Engineer: The target is the bacterial Activator of Hsp90 ATPase homologue 1/2-like C-terminal domain-containing protein.

Target sequence: MNPTQTSNTIVVEVQIRATAERVFEALTNPDQRVQWWTAGGRFQATHMLSDLRPGGRWMMRGIGVGDKPFRVDGEYRDVERPRLLVFTWRPDWQGDATETMVQVDLEEKDGITMVRLTHSGLTSESARASHRGWPELLTSLQMYVEEQVQPGRKRSV

Starting minibinder: MPRERFTVEALEAFFRENFDRVADDPEWAVRELRERFPDPEDLRAARRFLRRWSGQVLEAWERER

Structure prediction before any mutation:
């Protein structure tokens, strides 16, 4: 065995009380993606262009920390609605960023979806440090999707 | 006057062939789409599909109606 595994990987899991189809839609629909892609307002996605198919390109941009614009783009590598999304990741906020890979697995049981996000290839300290926010982002996704599915139950109005 | 038939496939081909330009300049994309599909009913029919691709293009398009 000649290759040494040197990639650094972030794995985050969240359970969402919704079908995998609704979670997948929130991950992939540009109008929805920009609504939940935030961490308490410290950054906010505002625009997305997406050709959702294997080999299709995508781009997302917004307003980042300190009101500085950010952009990330990539290419879809696998799209198996509603249970698998794999795409490359090329952000503009890393000075030494190489293209990395994000895989999102969705497993639904009894109307509850386990979401597992795996971000691999984060071999530089800068890349790892700038992606510590995934857990907060997946909590935002959970909150967004659950509010859409059960508005009468969760609104308390 | 020759008119290109609107189809979802034609719109998708336009976005794929011009991805970087559409991503960087949605106003240009709207101008090109209006020239290719001058019938406003064609672009109104495309609204649901445009939401799947780009809210930017849809927003720019609706601003110029």

Analyst: Every structure and effect on binding here is computed, not measured in a laboratory.

Engineer: In the first round, does E27->D/Q56->R make the binder weaker?

Analyst: Not weaker, just equivalent in the prediction, so the starting design remains the baseline. Binder position 27, in helix 2, has no steady target contact with either residue. In helix 4, arginine rests against target H47 as glutamine does. Binder D24 gains a salt bridge to target R61, without evident benefit.

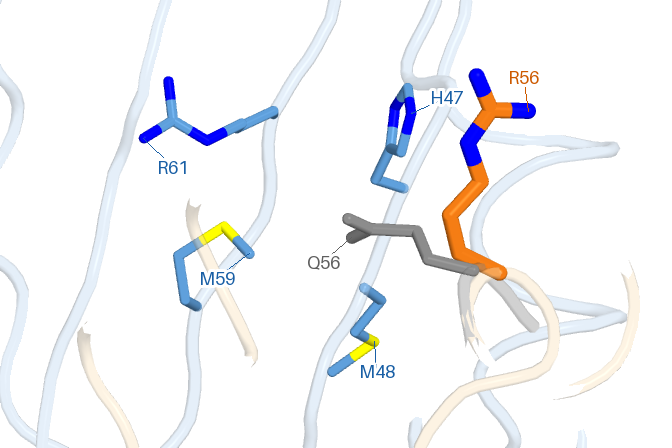
Q56->R near target H47, M59 and R61, with the old side chain gray, the new one orange and target residues blue. In every panel, a dashed line is a polar contact in that particular model; the text goes by what most predictions agree on, which may be fewer bonds.

Engineer: Does the W53->G variant bind more tightly than the baseline?

Analyst: No; predicted binding is far weaker. Binder W53, in helix 3, lies against target S50 and D51 and forms a backbone-to-backbone hydrogen bond with that serine. With glycine, the binder cannot be placed reliably, plausibly because it loses the ring's packing and gains flexibility.

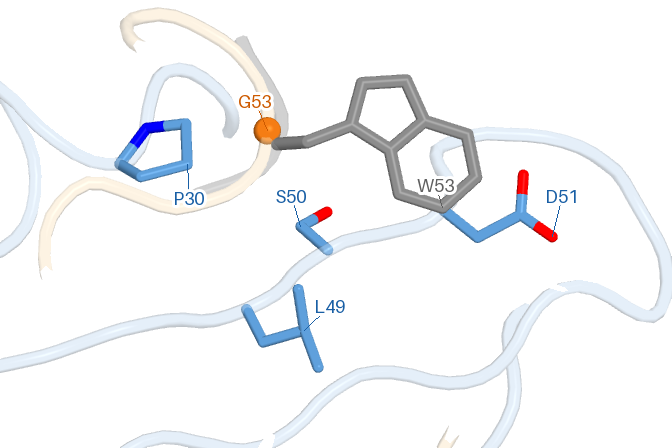
W53->G laid onto the earlier pose, beside target L49, S50 and D51.

Engineer: True or false: W53->N/Q56->M changes binding very little.

Analyst: False; modelled binding deteriorates sharply. Asparagine keeps the backbone hydrogen bond to target S50 and adds another, but loses tryptophan's packing. Methionine touches target H47 and also reaches M59. The missing ring is a likely cause, though this round does not separate the mutations.

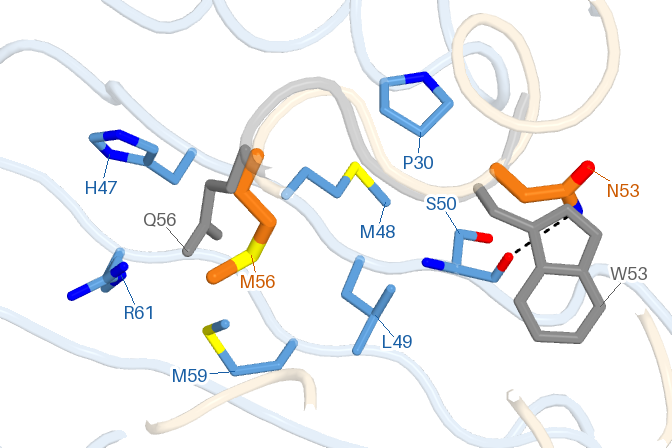
W53->N/Q56->M with target H47, L49, S50 and M59.

Engineer: Can you tell me whether W53->Q alone weakens the binder?

Analyst: Yes, it is predicted to be weaker. The backbone bond to target S50 survives, but the packing against target S50 and D51 disappears. That suggests the bond needs a broad side chain alongside it.

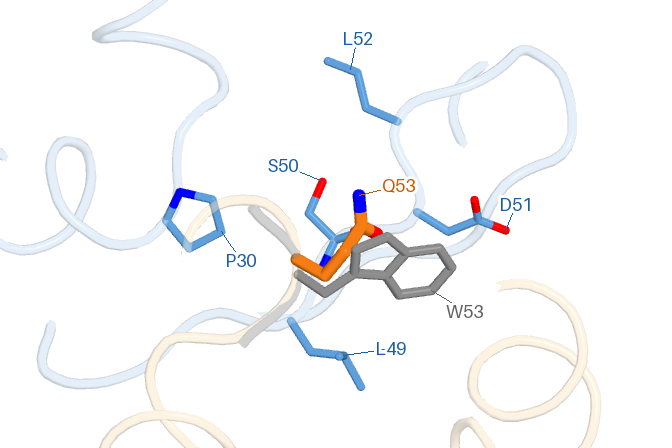
W53->Q beside target L49, S50 and D51.

Engineer: Does R51->K/W53->S give a tighter binder?

Analyst: No; binding is expected to be much weaker. Binder R51, in helix 3, forms a salt bridge with target D31, whereas lysine only grazes target N29, P30 and D31. Serine retains just the backbone bond to target S50. Either loss could contribute.

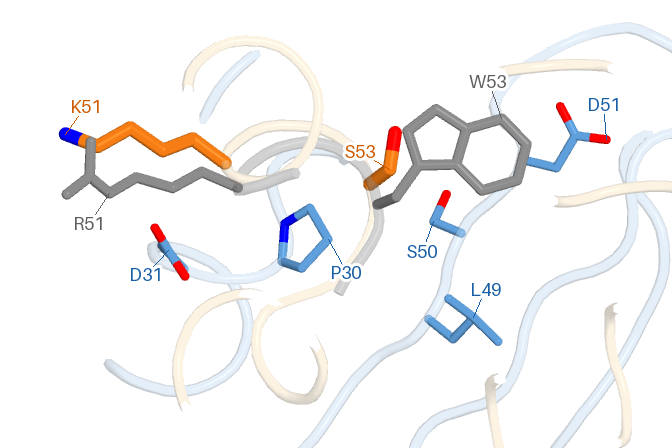
R51->K/W53->S with target P30, D31, S50 and D51.

Engineer: True or false: F19->T makes little difference.

Analyst: False; computed binding falls steeply. Binder F19, in helix 1, nestles against target strand residues L49, R57, W58 and M59. Threonine yields no dependable bound arrangement, and is probably too small and polar to cover that patch.

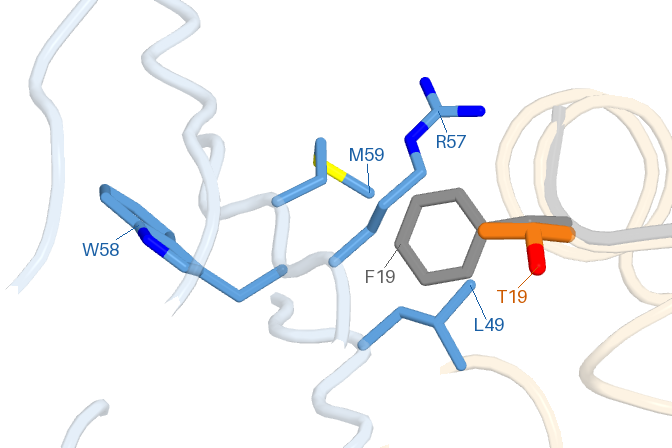
F19->T laid onto the earlier pose, among target L49, R57, W58 and M59.

Engineer: I wonder whether D24->Y weakens binding.

Analyst: No, the prediction is about level, and the mutation is not kept. Binder D24, in helix 1, forms a salt bridge with target R71. Tyrosine instead lies against target R61 and R71 and hydrogen-bonds to the latter. Binder S54 also gains a hydrogen bond to the target M48 backbone, and binder Q56 meets target T46. These contacts may offset the lost charge pair.

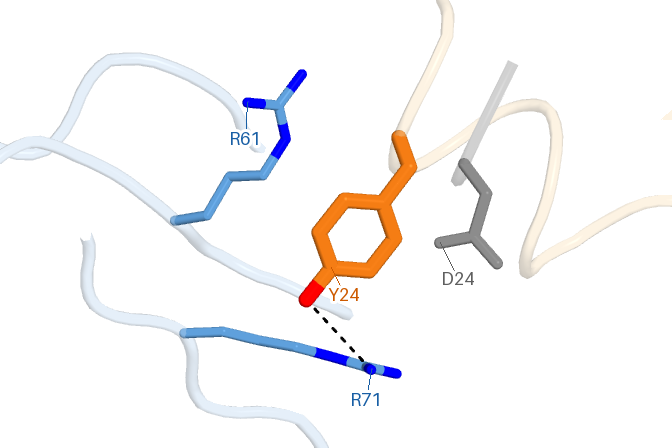
D24->Y beside target R61 and R71.

Engineer: Does R16->V/F19->D hold the target more tightly?

Analyst: No; modelled binding is far weaker, with no trustworthy placement. In the baseline, binder R16 in helix 1 pairs with target D51 and leans on target R53. Valine cannot form that salt bridge, while aspartate brings a charge to phenylalanine's largely nonpolar patch. Their separate costs are unresolved.

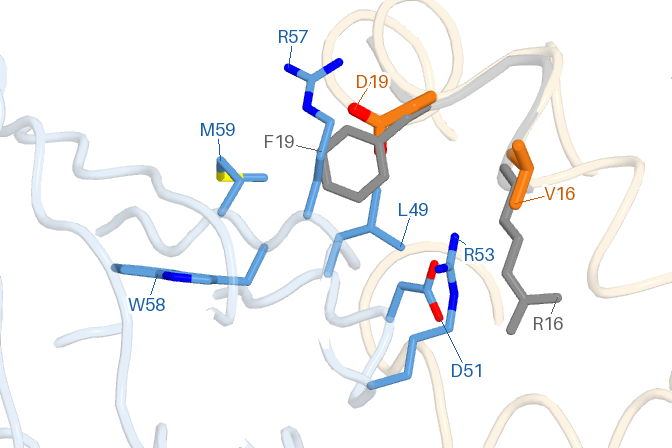
R16->V/F19->D laid onto the earlier pose, with target L49, D51, R53 and W58.

Engineer: True or false: F19->M leaves binding much as it is.

Analyst: False; predicted binding deteriorates greatly. Methionine still touches target L49, W58 and M59, but not R57. Binder D20 and D24 lose their salt bridges to target R57 and R71, and binder W53 loses its backbone bond to target S50. New contacts with target H47 and R61 apparently cannot compensate. The aromatic ring may seat the whole binder in a way a flexible hydrophobic chain cannot.

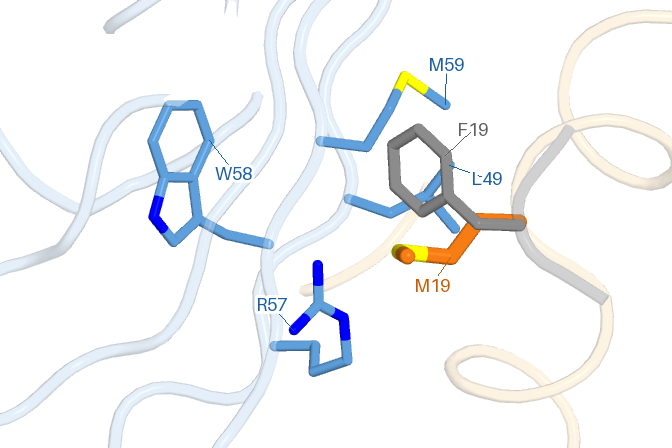
F19->M with the old binder laid onto the new pose, near target L49, R57, W58 and M59.

Engineer: Would Q56->L make this a weaker binder?

Analyst: Yes, weaker according to the prediction. Leucine sits against target H47 just as glutamine does, so the contacts do not explain the decline.

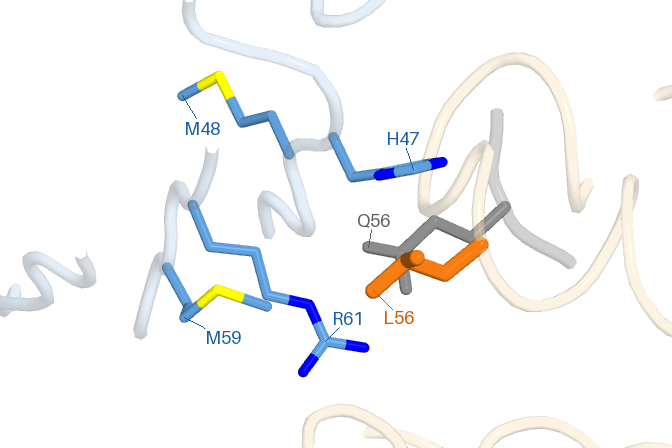
Q56->L near target H47, M48 and M59.

Engineer: Does W53->Y bind more tightly than the baseline?

Analyst: No; computed binding is weaker. Tyrosine preserves the backbone bond to target S50 and the packing on target S50 and D51, and even adds target L49. Tryptophan's larger ring may fit better, but no lost contact accounts for the difference.

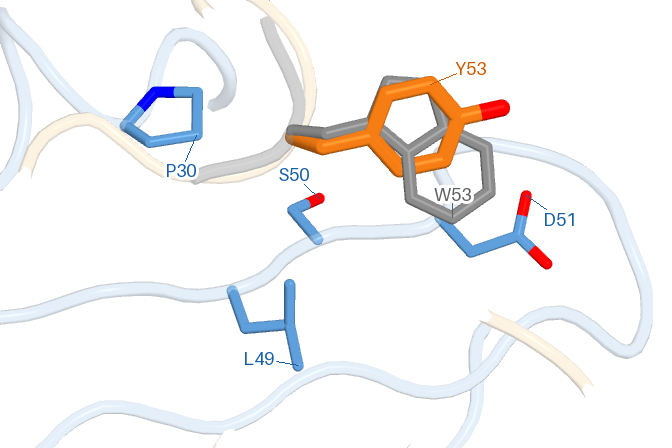
W53->Y beside target L49, S50 and D51.

Engineer: True or false: R16->Q changes binding very little.

Analyst: True, as modelled, so the baseline stays. The salt bridge to target D51 becomes a hydrogen bond, and the contact with target R53 goes, along with the closeness of two positive charges. Binder S54 also bonds to the target M48 backbone. Less repulsion may balance less attraction.

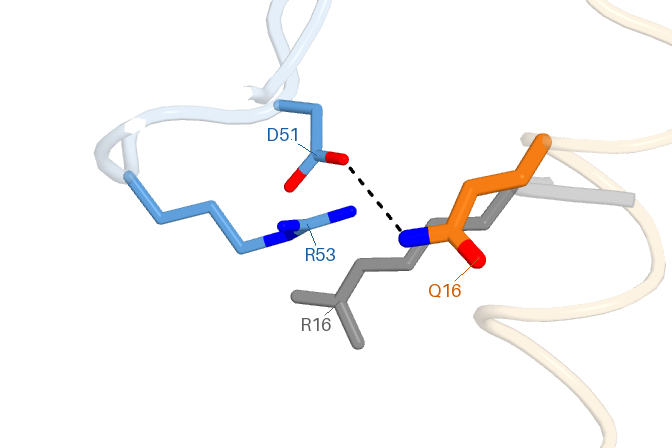
R16->Q with target D51 and R53.

Engineer: Might A23->G weaken the binder?

Analyst: It is predicted to be stronger, in fact, and becomes the baseline. Both residues at this helix 1 position hydrogen-bond through their backbone to target R61. With glycine, the binder D24 backbone bonds to that arginine too, and binder S54 bonds to the target M48 backbone. Removing the methyl group may let the backbone settle more favorably. The S54 bond alone seems insufficient, since it also appears in rounds with no gain.

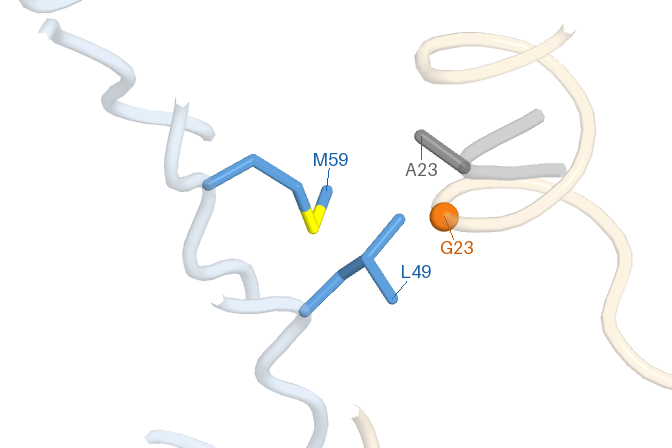
A23->G near target L49 and M59.

Engineer: With A23->G carried forward, does S54->M tighten binding?

Analyst: No, expected binding is essentially unchanged, so the baseline holds. At this binder loop position, methionine keeps serine's contact with target L49 but gives up the bond to target M48. Binder G23 and D24 lose their backbone bonds to target R61, and binder Q56 leaves target H47. New polar contacts with target H47, R61 and D31 may compensate.

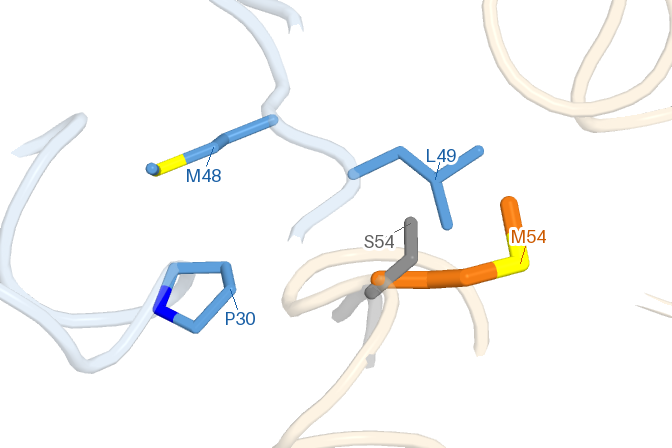
S54->M beside target P30, M48 and L49.

Engineer: True or false: S54->M/G55->H has little effect on binding.

Analyst: False; predicted binding improves, and both mutations join the baseline. Methionine again gives up serine's hydrogen bond, but now touches target H47 as well as L49. In helix 4, binder G55 only brushes target P30 and D31, whereas histidine rests against that aspartate. The gain comes despite binder R51 losing its salt bridge to target D31. Since S54->M alone is neutral, histidine appears to make the difference, though it may need methionine beside it.

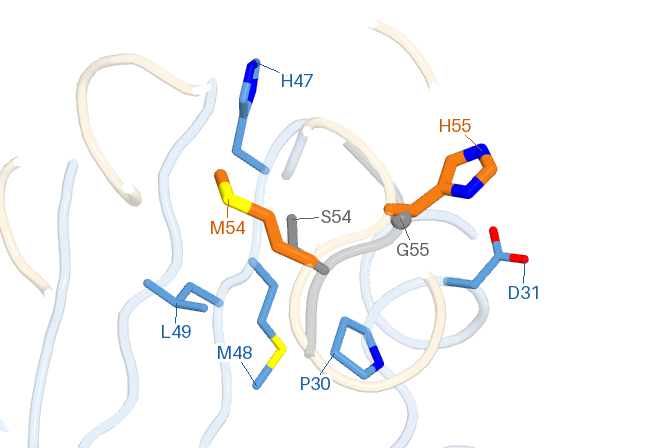
S54->M/G55->H with target P30, D31, H47 and L49.

Engineer: On this baseline, does W53->N make a weaker binder?

Analyst: Yes, far weaker in the prediction, so it is dropped. Asparagine holds the backbone bond to target S50 but loses tryptophan's packing against target L49 and D51. Binder M54 also leaves target H47, and binder Q56 loses a bond to the target T46 backbone. Added contacts from binder F15 and H55 apparently cannot replace these.

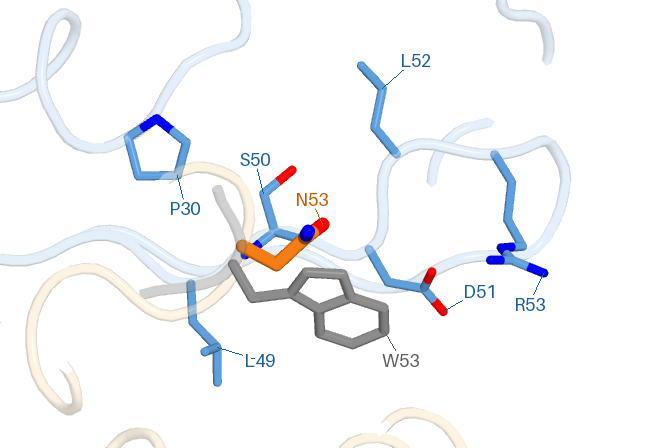
W53->N near target L49, S50 and D51.

Engineer: Which design is best overall?

Analyst: The one carrying A23->G/S54->M/G55->H, which has a confidently modelled interface and is predicted to bind far better than the start.

Final sequence: MPRERFTVEALEAFFRENFDRVGDDPEWAVRELRERFPDPEDLRAARRFLRRWMHQVLEAWERER

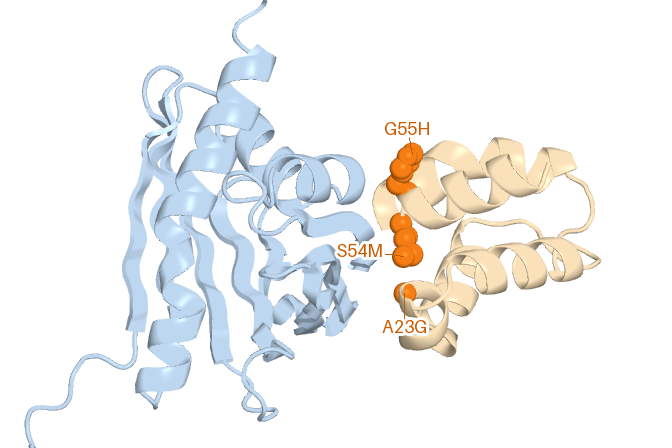
The final complex, with the target pale blue, the binder pale orange and side chains that differ from the start as orange spheres.

Engineer: What does this target want from a binder?

Analyst: The predictions favor two aromatic anchors: phenylalanine at binder position 19, against target L49, R57, W58 and M59, and tryptophan at binder position 53, against target L49 and D51 with its backbone bonded to target S50. They also favor glycine at binder position 23, by target R61, and the binder pair M54 and H55, covering target H47, L49 and D31.

The polar contacts look more forgiving. Binder D20 and D24 pair with target arginines and binder R16 with target D51, yet D24->Y and R16->Q are each tolerated. At binder position 56, glutamine or arginine fares better than leucine. Above all, avoid replacing either anchor: every substitute tried lowers predicted binding, even methionine for phenylalanine and tyrosine for tryptophan.